Interviewer: What surface does the binder cover?

Designer: A largely hydrophobic face of a cupin domain-containing protein from Nostocales, made mostly of beta strands. The 94-residue minibinder lays two helices across it and pairs its own strands with the exposed strand edges. All structures and binding effects here are computed predictions, with no experimental measurements behind them.

Interviewer: The target sequence is: MQFSLVCLTADTEIPEHVASRNISVTVIEGRGVLTLEGREITLQPGVFVYIPASIPHALRALENLAFLHT

The starting binder is: GLSLKQLLYLLAYKFYKIHKKGVEKAEKEGSIVVKPEGVEELREIAREIAKALGVSGAPYVPVNNIPSPNTLFVEIIADVENEEEIIKKAREIL

The predicted pose of the binder on its target:
Amino acid sequence: MQFSLVCLTADTEIPEHVASRNISVTVIEGRGVLTLEGREITLQPGVFVYIPASIPHALRALENLAFLHT
Amino acid sequence: GLSLKQLLYLLAYKFYKIHKKGVEKAEKEGSIVVKPEGVEELREIAREIAKALGVSGAPYVPVNNIPSPNTLFVEIIADVENEEEIIKKAREIL
């Protein structure tokens, strides 16, 4: 089983991209915005986002942000 | 306290359960955004891992190495391919 603990400083952006596999984002600290097919999803502790393969998405940290990514 | 390796097993175990529940809930509700229970425990374990790695602050700001541009990326790959082993080792700690 593989997963990443990702920690971004405030105002960091992960530009729009696609993944070849279904992925997930589980927010454990901070706040951010995940843009998924033009929809903005607020990231805050406790939020789980499921991102199907081939769906474009981007992420921006509004505060220092920590999340688990698989 | 727990060793870094023990913390990684606990994190993997708790995350595995939450991830499976999150996917199930998202599929059942037809929604890509859900709020599964148990995320607070993940936060507590992640803070201990960050401390063990020399990363401090909330959230985890490195003291010695910051990737440009202002990105901290801590990739923890749990190289445990056997789900049963993860469960066994996590239960020995709990």

Each step edits the parent, the best design so far. What does Val80Asp do, in the loop after the binder's second strand?

Designer: It is predicted to diminish binding. Val80 makes a backbone hydrogen bond with target Met1, whereas aspartate holds no steady contact. Binder Asn70 and Thr71 also lose contacts, though Arg43 gains a salt bridge to target Glu29. A charged side chain probably sits poorly beside the greasy methionine.

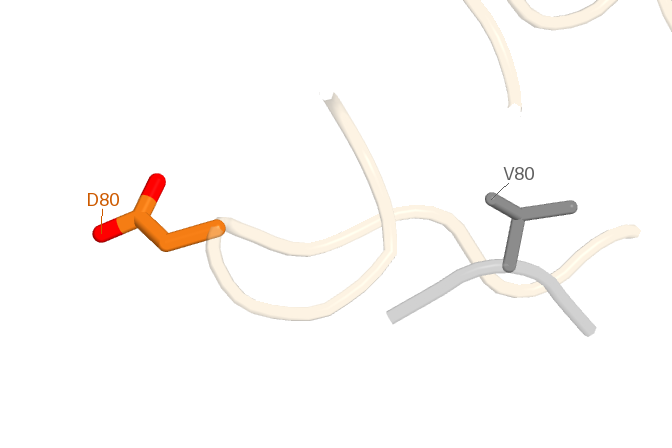
Val80Asp, with the old binder overlaid on the new pose, has no target residue near enough to draw; close-ups show old side chains in gray, new in orange and target residues in blue. Dashes in these pictures mark polar contacts in a single prediction; only those that persist from model to model count as bonds in the text.

Interviewer: And Val39Leu, in the second helix?

Designer: Predicted binding diminishes, so valine stays. It rests against target Ile28 and Gly46, while leucine touches Pro45 and Gly46 and leaves Ile28. Farther along the helix, binder Ala46 loses target Leu5. Despite some gains elsewhere, the longer side chain may disturb how this helix sits.

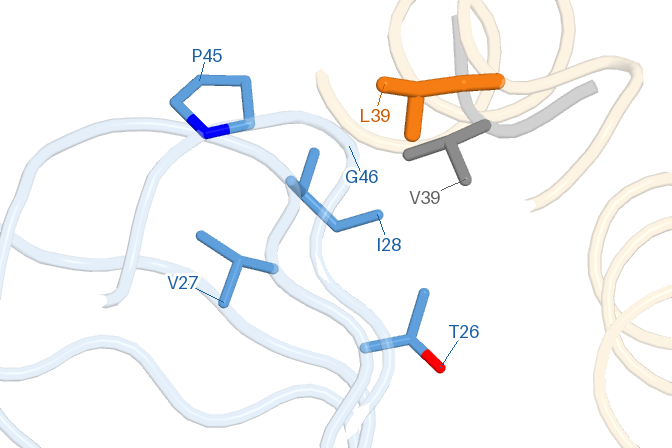
Val39Leu with target Thr26, Val27, Ile28, Pro45 and Gly46.

Interviewer: What about Arg43Trp, a turn further on?

Designer: That is predicted to diminish binding sharply. Arg43 hydrogen-bonds to the backbone of target Ile28 and lies against Glu29. The tryptophan variant cannot be placed on the target with confidence, so any explanation is tentative. A rigid, bulky ring may be a poor substitute for a flexible positive side chain beside an acid.

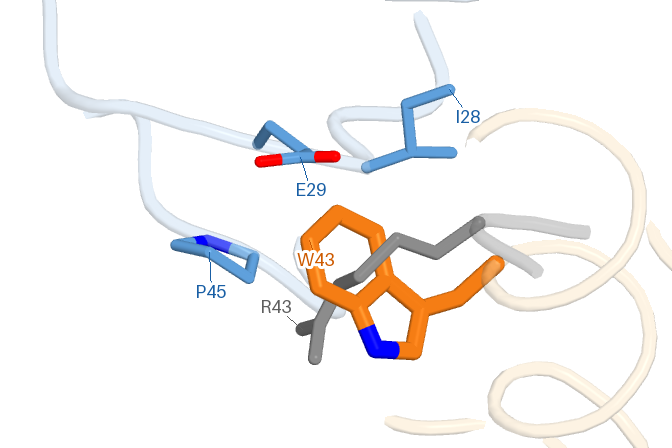
Arg43Trp overlaid on the earlier design's pose, with target Ile28, Glu29 and Pro45.

Interviewer: How does the loop edit Pro59Asn fare?

Designer: Predicted binding is essentially unchanged. Proline touches target Asn64 and Leu65, and asparagine has no lasting partner, which suggests those contacts contribute little. The parent stays.

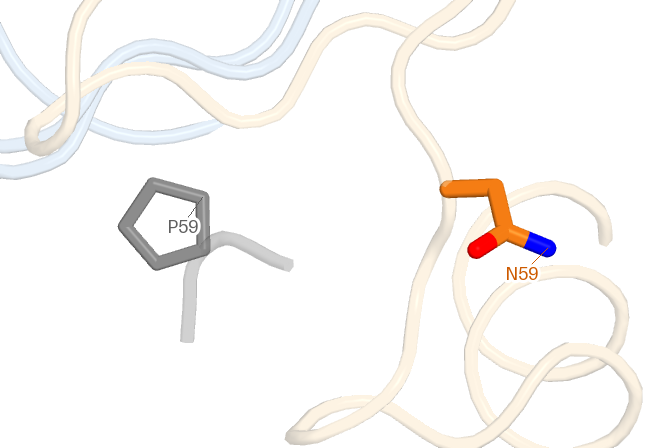
Pro59Asn, with the old binder overlaid on the new pose and no target residue near enough to draw.

Interviewer: What happens with Phe73Tyr, in the second strand?

Designer: It makes no real difference to predicted binding and is not kept. Both rings lean on target Val6, and tyrosine adds packing and a hydrogen bond with Ser4. Other contacts come and go, including the loss of binder Ile76 against target Leu5. A new hydrogen bond need not pay, since its partners must give up water to form it.

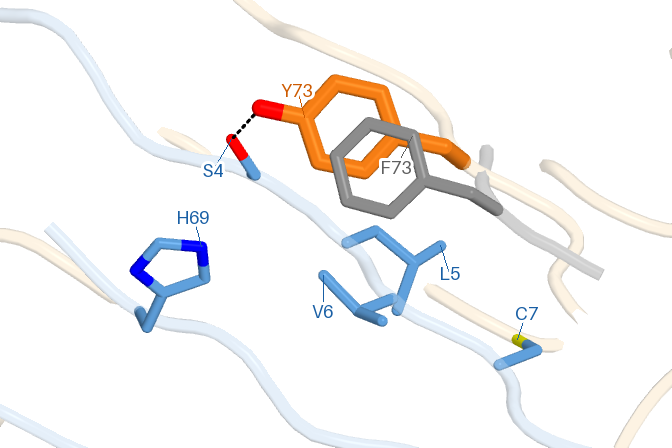
Phe73Tyr with target Ser4, Leu5, Val6, Cys7 and His69.

Interviewer: And Ala46Leu, in the second helix?

Designer: Binding is predicted to stay about level, so alanine remains. Leucine keeps the contact with target Leu5 and reaches Ile28 too, but binder Leu11 and Leu42 both lose target Leu68. The extra bulk seems to trade one patch of packing for another.

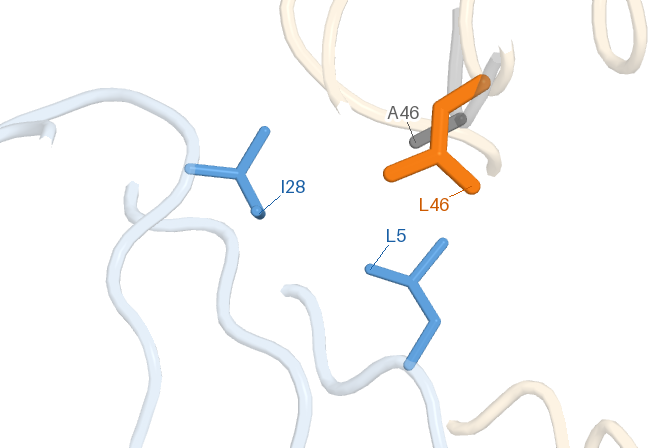
Ala46Leu with target Leu5 and Ile28.

Interviewer: What does Gly22Ala do in the first helix?

Designer: It is predicted to boost binding, and this design becomes the parent. Glycine only grazes target Phe48, while alanine's methyl group settles against the ring. Binder His19 now meets Phe48 too, and Phe15 reaches target Thr26, though Val23 loses target Tyr50. The methyl plausibly fills a small gap, and alanine also favors a helix more than glycine does.

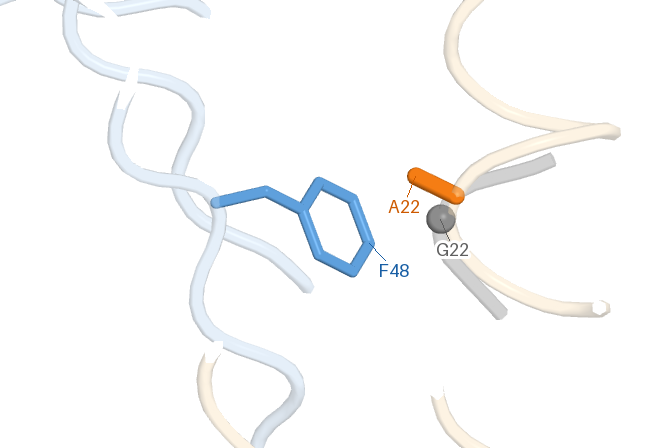
Gly22Ala with target Phe48.

Interviewer: How about Pro36Val, in the first strand?

Designer: A boost in binding is predicted, so the edit joins Ala22 in the parent. Proline lies against target Phe48 but has no backbone NH to donate. Valine has one, and it forms a backbone hydrogen bond with target Gly46 while also packing there. Along the strand, binder Ile32, Val33 and Lys35 gain target Tyr50, Val49 and Gly46, respectively. The likely benefit is longer pairing between the strands.

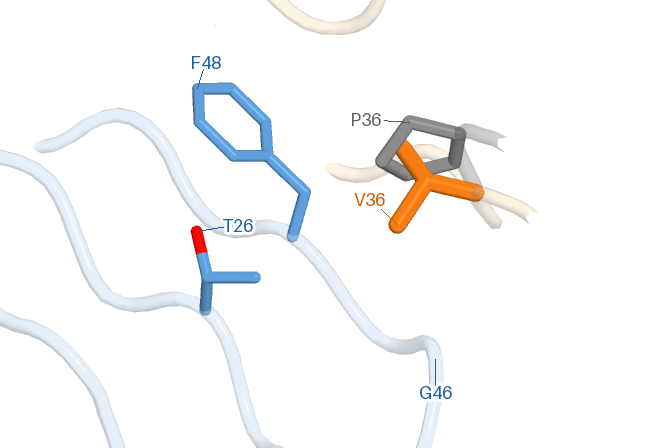
Pro36Val with target Thr26, Gly46 and Phe48.

Interviewer: And Lys35Glu, next door?

Designer: Reversing that charge leaves predicted binding much the same, and lysine stays. It lies along target Gly46 and Val47, whereas glutamate only brushes Gln44 and Gly46. Neither forms a salt bridge with the target, which may be why the charge matters little.

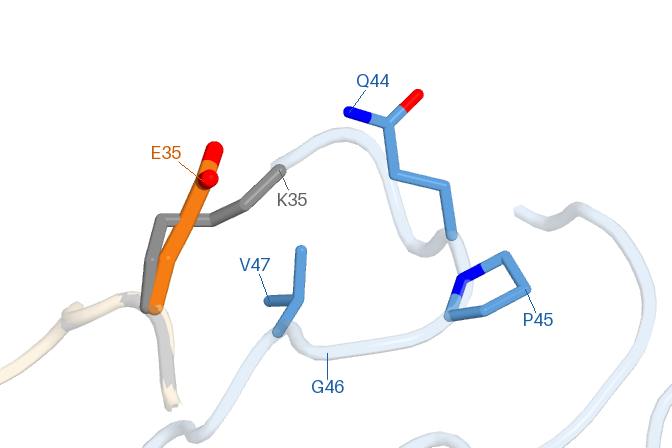
Lys35Glu with target Gln44, Pro45, Gly46 and Val47.

Interviewer: What does Val80Ile do?

Designer: No appreciable change in binding is predicted, so it is not adopted. In this parent valine packs against target Met1, and isoleucine does likewise. Taken with the aspartate result, this suggests the position prefers a hydrophobic side chain but gains nothing from an extra carbon.

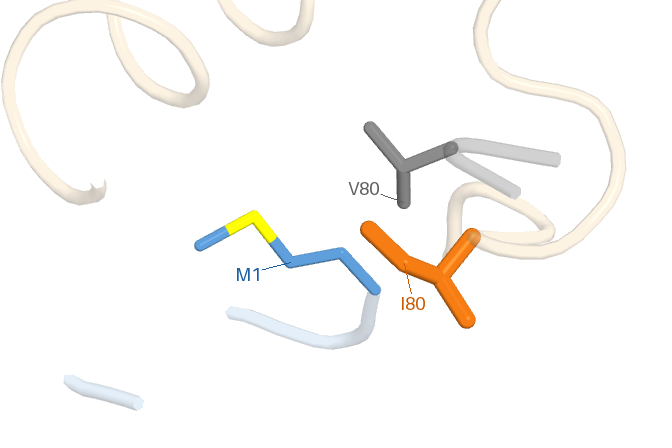
Val80Ile with target Met1.

Interviewer: And Pro59Ile?

Designer: Predicted binding holds about steady. Proline has no stable target contact in this parent, and isoleucine reaches target Cys7 and Ala66. Since neither this added packing nor asparagine's lost packing shifts the outcome, the position looks peripheral. Proline is retained.

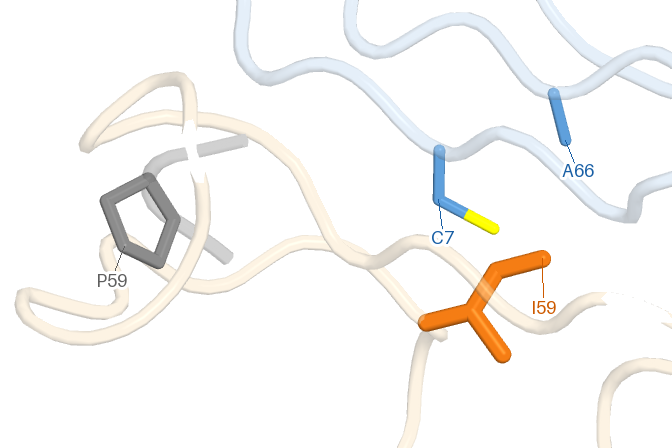
Pro59Ile, with the old binder overlaid on the new pose, beside target Cys7 and Ala66.

Interviewer: What comes of Ile77Leu, in the second strand?

Designer: The swap is predicted to be neutral for binding, and the parent stands. Both isomers rest on target Gln2, so the position of the branch appears unimportant against this flexible polar side chain.

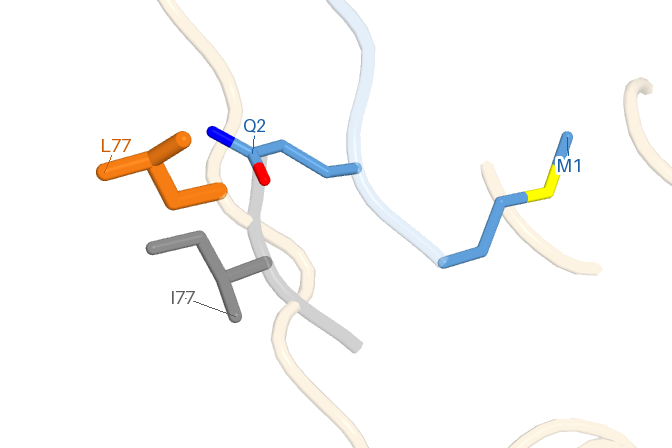
Ile77Leu with target Met1 and Gln2.

Interviewer: How does Ile32Thr fare, just before the first strand?

Designer: It has little effect on predicted binding and is not carried forward. Threonine gives up isoleucine's packing on target Tyr50, but keeps the backbone hydrogen bond to that residue and the contact with target Leu36. Those retained contacts may be what counts, and threonine has a similar branched shape.

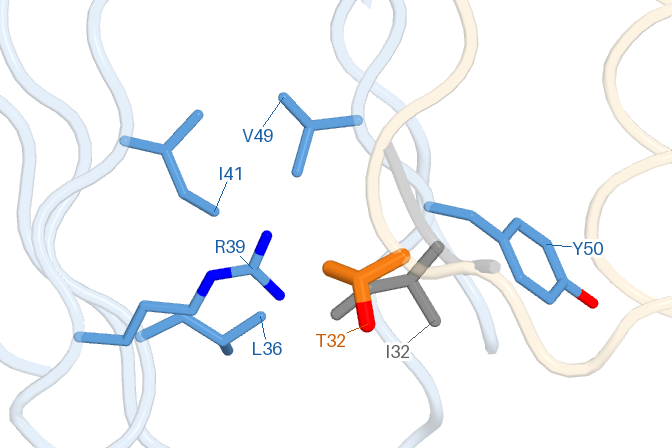
Ile32Thr with target Leu36, Arg39, Ile41, Val49 and Tyr50.

Interviewer: What about the loop edit Asn64Ser?

Designer: Binding is predicted to be about the same, so asparagine stays. Neither small polar residue is in regular contact with the target, leaving little to gain or lose.

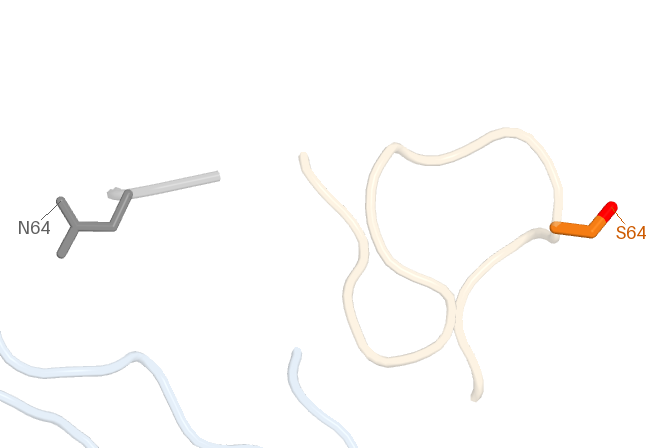
Asn64Ser, with the old binder overlaid on the new pose and no target residue near enough to draw.

Interviewer: And Val36Ile?

Designer: Predicted binding hardly moves, and valine is kept. Isoleucine preserves the backbone hydrogen bond and packing with target Gly46, and adds a contact with Phe48. That fits the idea that the advantage over proline comes mainly from the backbone.

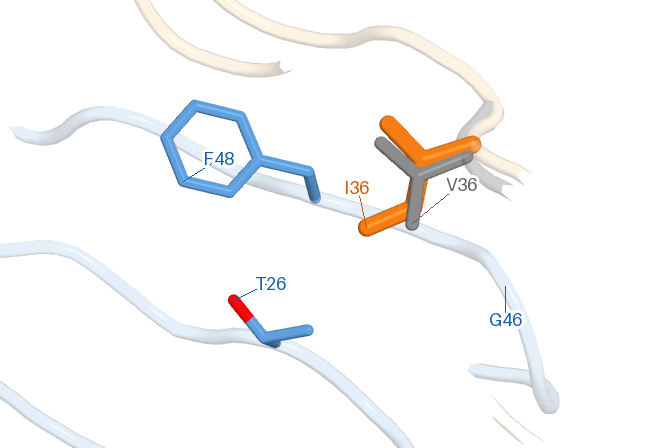
Val36Ile with target Thr26, Gly46 and Phe48.

Interviewer: What does Val74Met do in the second strand?

Designer: It leaves predicted binding roughly where it was and is not retained. Both residues make a backbone hydrogen bond with target Leu5. Methionine also lays its side chain against that leucine, but the strand pairing appears sufficient without it.

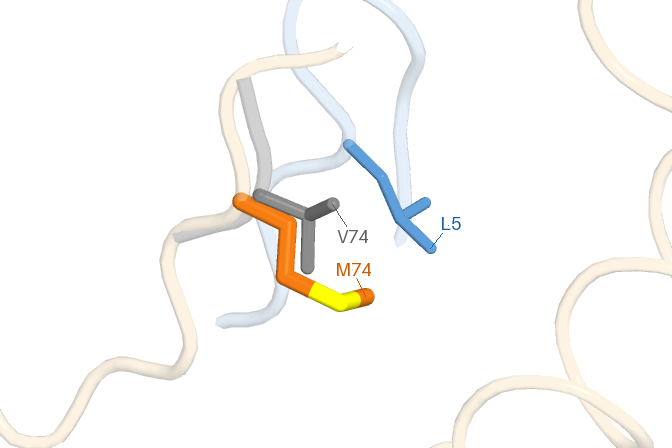
Val74Met with target Leu5.

Interviewer: Which design is best overall?

Designer: The one carrying Gly22Ala and Pro36Val. It is predicted to boost binding greatly over the start, and its interface is modelled with confidence.

Its sequence is: GLSLKQLLYLLAYKFYKIHKKAVEKAEKEGSIVVKVEGVEELREIAREIAKALGVSGAPYVPVNNIPSPNTLFVEIIADVENEEEIIKKAREIL

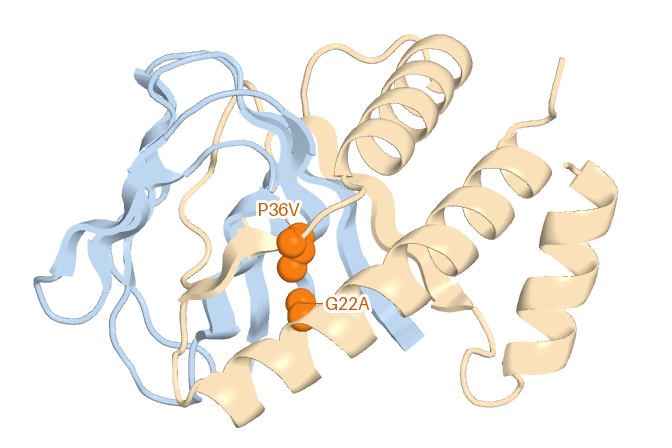
The whole final complex, with the target in pale blue, the binder in pale orange and side chains that differ from the start as orange spheres.

Interviewer: So what does this target want from a binder?

Designer: The predictions favor backbone pairing along both exposed edges. Binder positions 32, 34 and 36 pair with target Tyr50, Phe48 and Gly46, and position 36 does better with valine or isoleucine than with proline. On the other edge, binder Asn70, Leu72, Val74, Ile76 and Ala78 pair with target Thr9, Cys7, Leu5, Phe3 and Met1.

Between the edges, they favor closely fitted hydrophobic side chains. Binder Leu11 and Phe15 cover target Phe3 and Leu68, and Val39 and Leu42 cover target Ile28, though of these only Val39 was varied. Alanine at binder position 22 suits target Phe48, and valine or isoleucine at 80 suits target Met1. For polar contacts, the best design has His19 hydrogen-bonding to target Ser24, with Arg43 beside target Glu29 and Arg47 forming a salt bridge to it.

In the binder, the predictions argue against tryptophan at 43 above all, and also against leucine at 39, aspartate at 80, glycine at 22 and proline at 36. Extra side-chain contacts at 46, 59, 73 or 74 bring no clear predicted gain. What they favor is an unbroken strand pairing and a snug fit against the target's hydrophobic face.